# Shaping a minibinder against ComJ

The target was competence protein J (ComJ) from Pseudomonadota, possibly a single domain of it. Its binding site combined strands and loops bearing hydrophobic, polar and acidic side chains.

Target sequence: MENSKNQMVDLLISHNQILVRSRAYSEKLSQWGKENIEQGAVIHKDYVIFDPLPEEAFGANVFLKLTDNFVMDENTQRCIVTPFYINNSNNVEVASAAEQFKINIKFDTSLYDLYYEICEDDEVFYKFTFVPAEIPTVAKYLMDDPWGGEKDKALKLGFL

Starting minibinder, 68 residues: SETEGMSEEELEEFFKRRRARRKRLYEMFRKMMYDLGIHDEDAIVEMFYEILVAGGEDEVERLLKEYQ

Structure prediction before any mutation:
């Protein structure tokens, strides 16, 4: 069920990346350096890329939510929060290298805390939660994880 | 439109079934590639993605039927 604050897509995930962006594809912004690979993310103001779990070439459900209060999923194995800027509410997308979906959620403001979750139950699935923000958050892991994330450890912005 | 009116639970199940079909098609596609002498797993995966992007699961199925 979709409504003005929730959406679900079946995203074909290719080349080990999943993106949330408020602008068109950019090859320049899509580059990964060594430290980006180590931290699992490339974080630009309006273009954020995350490293998903390695999986077969079949994709996953991606849940998208706008809310005032973030609640971590019980099945979450990694959680990262980043600042995220929306330049044009009509051009917000979730994407992989293979495909993209317009996020139909109505974004009324320009700055959000963006929560990325890797979750697993029967299948791996992903959640992106947008929480309106007044100042940009420090990008950080929100839990310890088996891939090197440590609760409250900061991630570095930009190409590294 | 084929998902219009579905509850969240119905949509989750629909997508899960579509991915299960995609997995089955990949296994058949991989077997076809091996029969044709293509054993590079990365190349097979990349070719599968290219077909999926161009025409979806239906296009993969059409190609598999033509191979037989």
């Amino acid at each position: 069920m979709e409504n003005s604050k929730n959406q679900m897509v079946d995203l074909l995930i290719s080349h080990n990346q999943i993106l949330v962006r408020s602008r068109a594809y950019s090859e320049k912004l899509s580059q990964w350096g060594k430290e980006n690979i180590e931290q699992g993310a490339v974080i630009h103001k309006d273009y954020v890329i995350f490293d998903p779990l390695p999986e077969e070439a079949f994709g996953a459900n991606v849940f998208l939510k706008l809310t005032d209060n973030f609640v971590m999923d019980e099945n979450t194995q990694r959680c990262i929060v980043t600042p995220f800027y929306i330049n044009n509410s009509n051009n917000v997308e979730v994407a992989s290298a293979a495909e993209q979906f317009k996020i139909n959620i109505k974004f009324d403001t320009s700055l959000y805390d963006l929560y990325y979750e890797i979750c697993e139950d029967d299948e791996v699935f992903y959640k992106f939660t947008f929480v309106p923000a007044e100042i940009p958050t420090v990008a950080k892991y929100l839990m310890d994880d088996p891939w090197g994330g440590e609760k409250d450890k900061a991630l570095k912005l930009g190409f590294l | 439109s084929e998902t219009e009116g579905m509850s969240e639970e119905e949509l989750e199940e629909f997508f899960k079934r579509r991915r299960a079909r995609r997995k089955r098609l990949y296994e058949m596609f991989r077997k076809m590639m091996y029969d044709l002498g293509i054993h590079d797993e990365d190349a097979i995966v990349e070719m599968f993605y290219e077909i999926l992007v161009a025409g979806g699961e239906d296009e993969v199925e059409r190609l598999l039927k033509e191979y037989q």

All structures were computed, and every verdict on binding came from a prediction of the interface rather than a measurement.

Binder helix 1 ran from target M8 and F63, past D10, to the loop residue F58. Helix 2 faced the target loop spanning L12 to H15. Each step made substitutions in the parent sequence, meaning the best binder up to that point.

## Helix 1 and the target strands

Step 1, E12A+R19D, was predicted to destabilize the complex severely. Binder E12 had rested against target M8 and F63, while R19 formed salt bridges with target D10 and E123 and a hydrogen bond with N61. The variant could not be placed reliably. An aspartate facing these acids would probably be repelled, although the shorter side chain at position 12 may also have contributed.

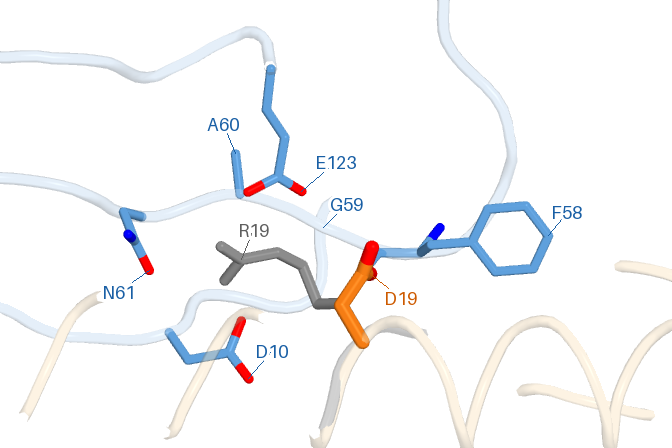
R19D is overlaid on the parent pose, with the old side chain gray, the new one orange, and target residues including D10 and E123 blue. Throughout, dashed lines are the polar contacts of just the one model drawn; only those that persist from model to model count as bonds in the text.

With E12I+A20E in step 2, the modelled interface improved, and the variant became the parent sequence. I12 kept the contacts with target M8 and F63, and binder K16 gained one with target E123. Position 20 made no lasting contact before or after. Isoleucine plausibly suited the nonpolar patch better than glutamate, but neither substitution was tested alone.

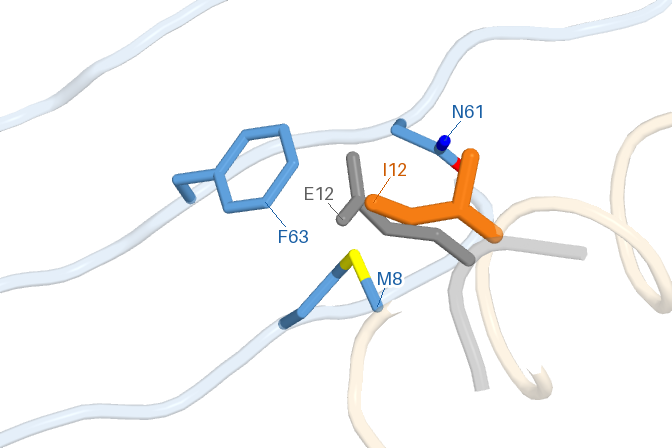
E12I is shown beside target M8, N61 and F63.

## Around target D10 and F58

Step 3 combined F15W+R18I+R22Q and was predicted to diminish binding greatly. Binder F15 had lain against target D10, with which R18 and R22 formed salt bridges. No dependable binding arrangement emerged. Lost charge pairing, crowding by tryptophan, or both could have been responsible.

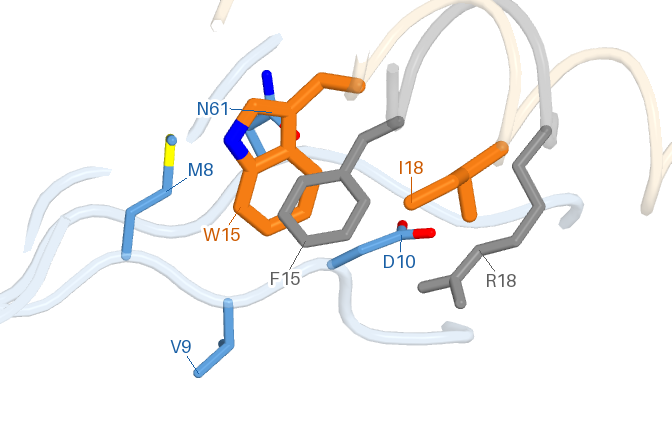
F15W+R18I is overlaid on the parent pose near target M8, D10 and N61.

In step 4, R22K+Y49S, the modelled interface deteriorated. Lysine preserved the salt bridge to target D10 but lost arginine's packing and backbone hydrogen bond with F58. On helix 2, Y49 had covered target L12, S14 and A57 and bonded to the A57 backbone, whereas the small serine only grazed L12 and A57. Keeping the charge was apparently insufficient when so much else was removed.

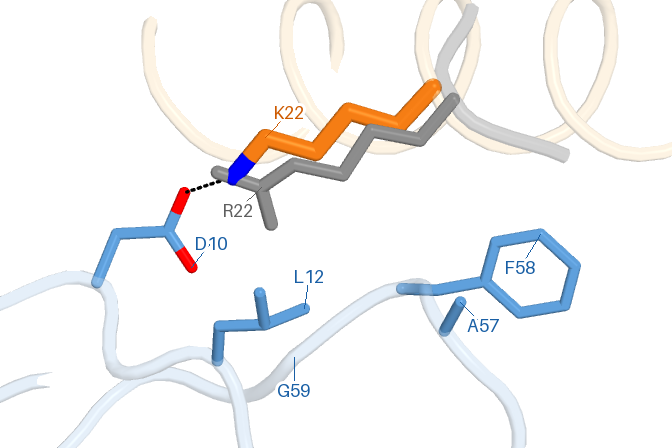
R22K appears with target D10, L12 and F58.

R22K+K23E+Y26K, in step 5, was predicted to destabilize the complex sharply. The original residues had all touched target F58, and K23 had also paired with target E56. The variant found no convincing placement, perhaps because it removed aromatic cover from F58 while setting an acid near E56.

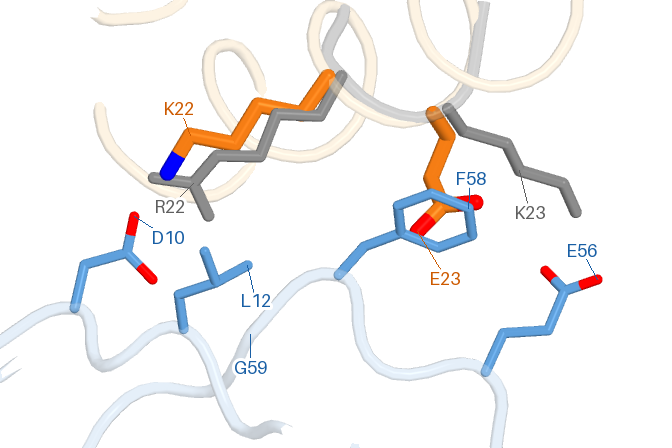
R22K+K23E is superimposed on the parent pose beside target D10, E56 and F58.

Step 6 introduced R18Q+R19Q, and the modelled interface deteriorated drastically, leaving the binder's position uncertain. Glutamine can donate hydrogen bonds but lacks the charge that had linked both arginines to target D10, and R19 to E123. This suggested that polarity alone was inadequate at one or both positions.

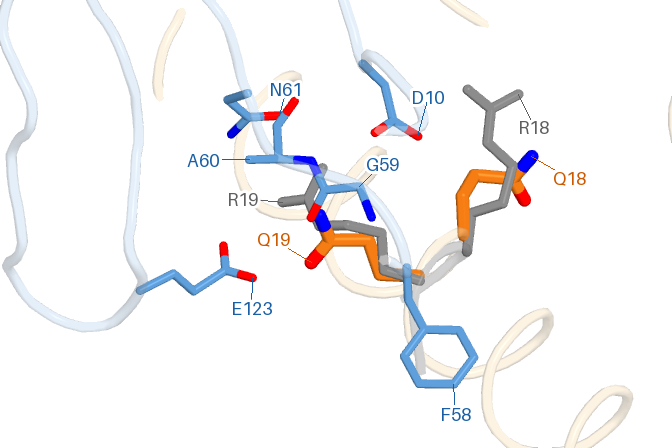
R18Q+R19Q is laid over the parent pose near target D10, N61 and E123.

In step 7, F15A+R22Q was predicted to diminish binding steeply. Alanine removed the ring that had lain against target D10, and glutamine removed a charge paired with the same residue. Without a reliable bound structure, the new contacts could not be assessed.

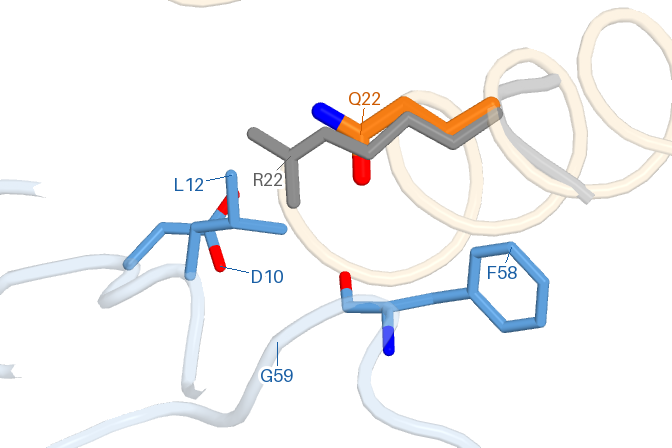
R22Q is overlaid on the parent pose with target D10 and F58.

Step 8, E8D+R22Q, left the modelled interface about as favorable as before, and the parent sequence was retained. Q22 lost the salt bridge to target D10 and only brushed F58. Meanwhile D8, replacing a glutamate that had skimmed target M8 and F63, contacted M1 and M8 and hydrogen-bonded to the M1 backbone. Either these gains offset the loss, or R22 mattered less than its contacts implied. The contrast with step 7 pointed toward a role for binder F15.

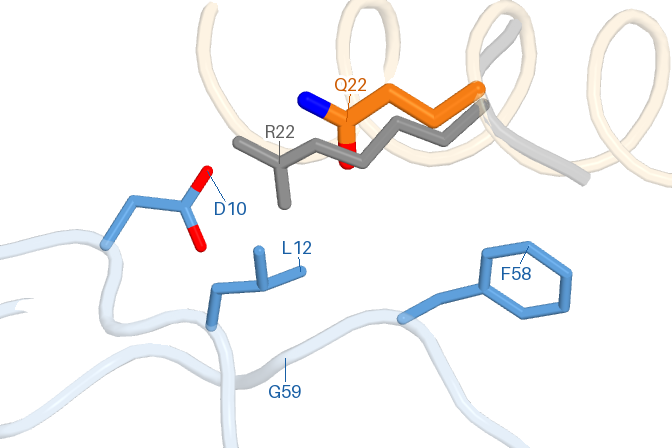
R22Q is shown among target D10, L12, F58 and G59.

At the same positions, E8Y+R22N in step 9 was predicted to destabilize the complex strongly. Tyrosine spread across target M1, M8 and F63, and binder E46 gained contact with target H15, but N22 retained only a glancing touch on F58. Since Q22 had suffered similar losses, the contacts did not explain the difference from step 8.

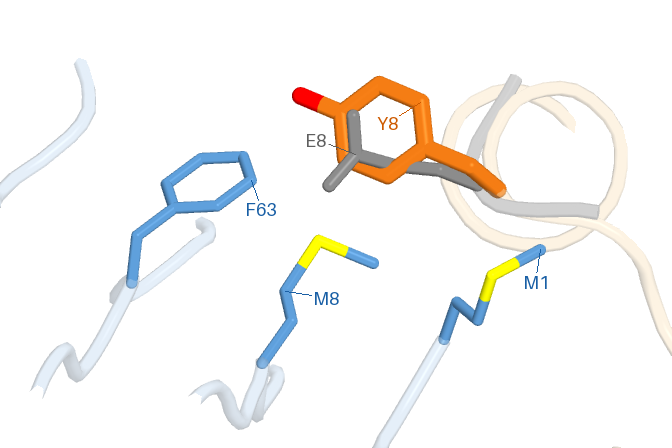
E8Y appears beside target M1, M8 and F63.

Step 10 made the single substitution K23A, which was predicted to boost binding and was carried forward. Alanine gave up the salt bridge to target E56 but still met F58, while binder E8 settled against target F63. Exposed salt bridges often contribute little, and a compact, helix-favoring residue may have fitted better beside the aromatic ring.

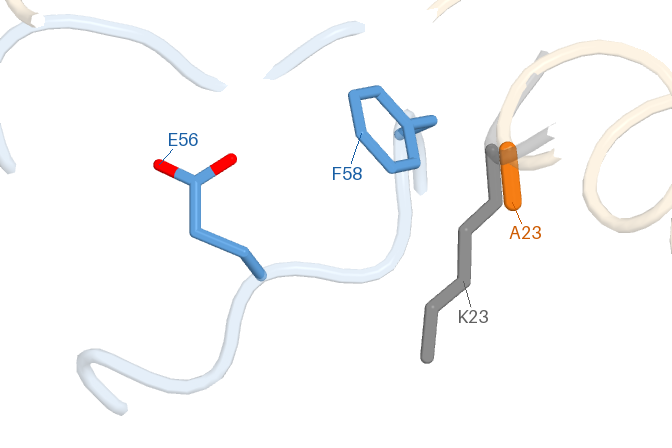
K23A is shown with target E56 and F58.

## The flanks near target F63 and H15

After E8R+E46S in step 11, the modelled interface deteriorated badly. R8 maintained contact with target F63, whereas S46 lost glutamate's faint contact with H15. Binder K16 and R19 also lost their packing against target E123 and F58, respectively. These modest changes did not readily account for so large an effect.

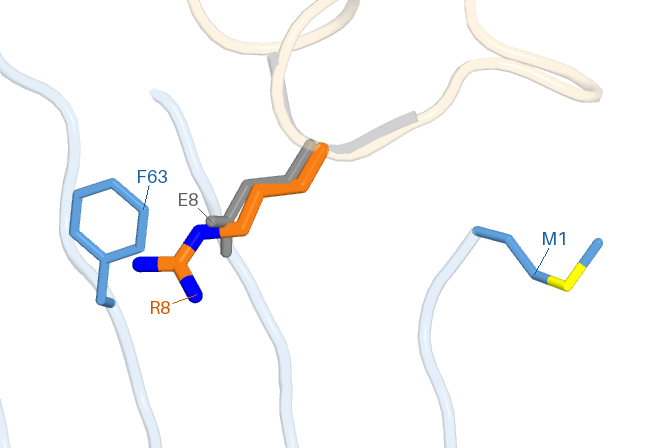
E8R is drawn near target M1 and F63.

Step 12, L11I+I12G, was predicted to diminish binding greatly. I11 still reached target M8 and added E2, but G12 lost the F63 contact and scarcely met M8 or N61. New contacts elsewhere, with target V9 and the I13 backbone, did not compensate. Glycine was the likelier cause, since it removes hydrophobic bulk and tends to loosen helices.

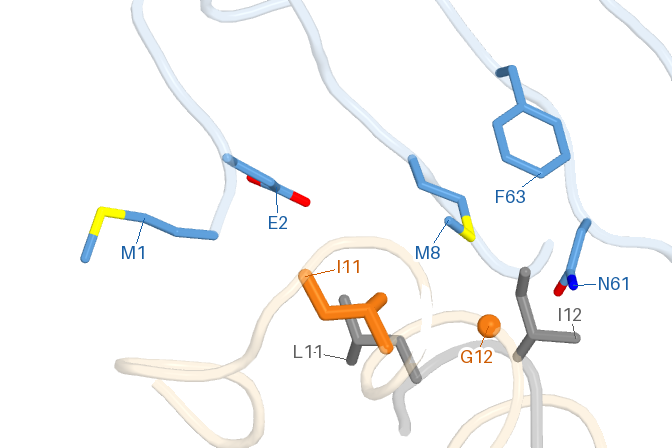
L11I+I12G appears with target E2, M8 and F63.

## Helix 2 and the target loops

A23V+Y26W+Y49I, in step 13, left predicted binding essentially unchanged and was not adopted. Position 23 shifted from target F58 to A57, W26 stayed on F58, and I49 kept F58 while losing tyrosine's contacts with L12 and S14. Other contacts were both gained and lost. This region seemed to tolerate some exchange among hydrophobic side chains.

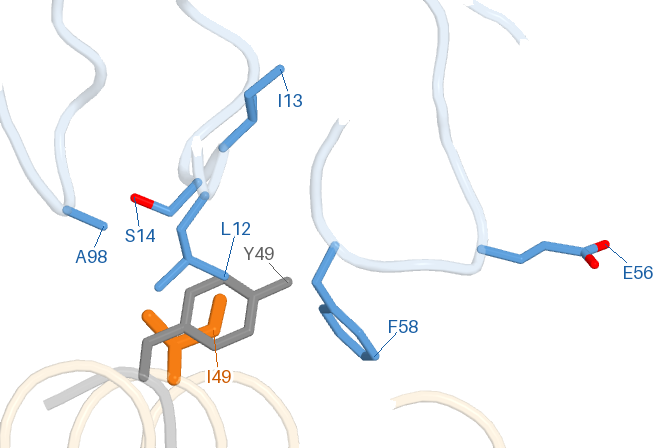
Y49I is shown near target L12, S14 and F58.

Step 14, D42E+V45L, was predicted to stabilize the complex and supplied the next parent sequence. Neither original residue had made steady contact. The longer E42 just reached target H15, L45 just reached F58, and binder L11 gained contact with target M1. Extra reach may have helped, although such light contacts offered only a partial explanation.

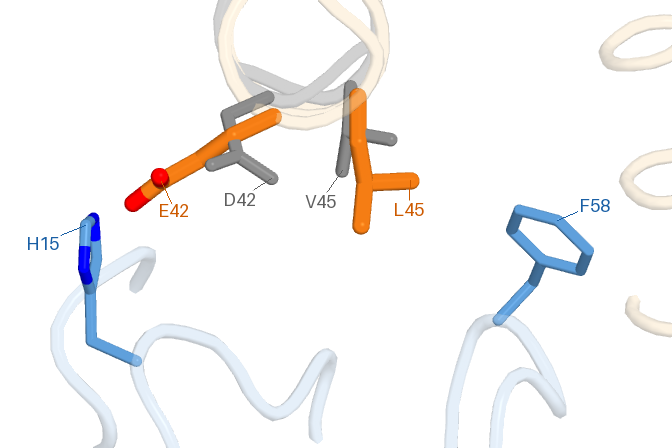
D42E+V45L is drawn with target H15 and F58.

Step 15 brought E27P+E46D+L63I, and the modelled interface improved, so all were kept. Where E46 had only grazed target H15, D46 lay against it and formed a hydrogen bond. Binder E42, L45 and Y49 also gained packing against target H15, F58 and A98, respectively. The shorter acid may have let helix 2 sit closer. Positions 27 and 63 had no steady target contact before or after, but indirect effects could not be excluded.

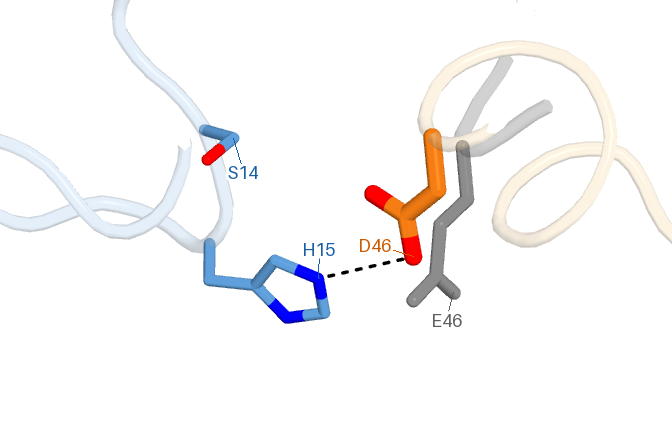
E46D appears beside target S14 and H15.

In step 16, F15I+L45Q was predicted to destabilize the complex severely, and no trustworthy bound arrangement remained. Binder F15 had covered target M8 and D10, and L45 had met F58. Isoleucine lacked the broad ring and glutamine put a polar group at a hydrophobic contact, so either could have caused the decline.

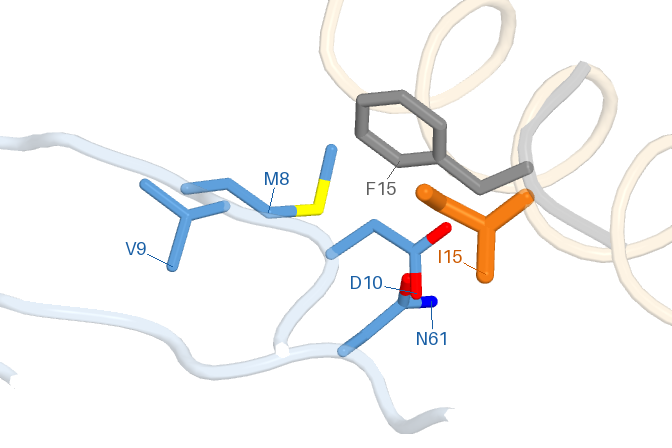
F15I is overlaid on the parent pose near target M8, V9 and D10.

## The whole interface

The best design came from step 15. Together, E12I+A20E+K23A+E27P+D42E+V45L+E46D+L63I were predicted to boost binding greatly over the start, with a confidently modelled interface.

Final sequence: SETEGMSEEELIEFFKRRRERRARLYPMFRKMMYDLGIHDEEAILDMFYEILVAGGEDEVERILKEYQ

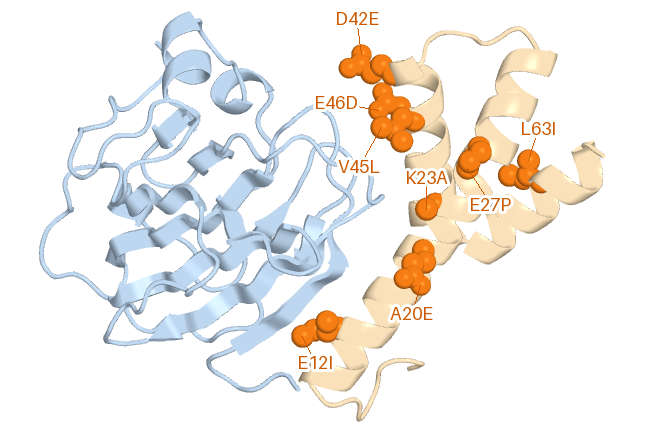
The final complex shows the target in pale blue, the binder in pale orange, and side chains differing from the start as orange spheres.

On helix 1, the predictions favored arginines at binder positions 18 and 19 facing the acidic patch of target D10 and E123, with phenylalanine at 15 and hydrophobic residues at 11 and 12 over the M8 and F63 surface. Binder R22 linked target D10 and F58, although glutamine was tolerated there alongside E8D.

Around target F58, they favored a small residue at binder position 23, aromatics at 26 and 48, and substantial hydrophobic side chains at 45 and 49. Target H15 was best matched by binder E42 and D46. They disfavored combinations that removed the charge at binder 18 or 19, replaced F15, put glycine at 12, or put strongly polar residues at 26, 45 or 49. Only K23A was tested alone, so the other preferences remained inferences from grouped substitutions and modelled contacts.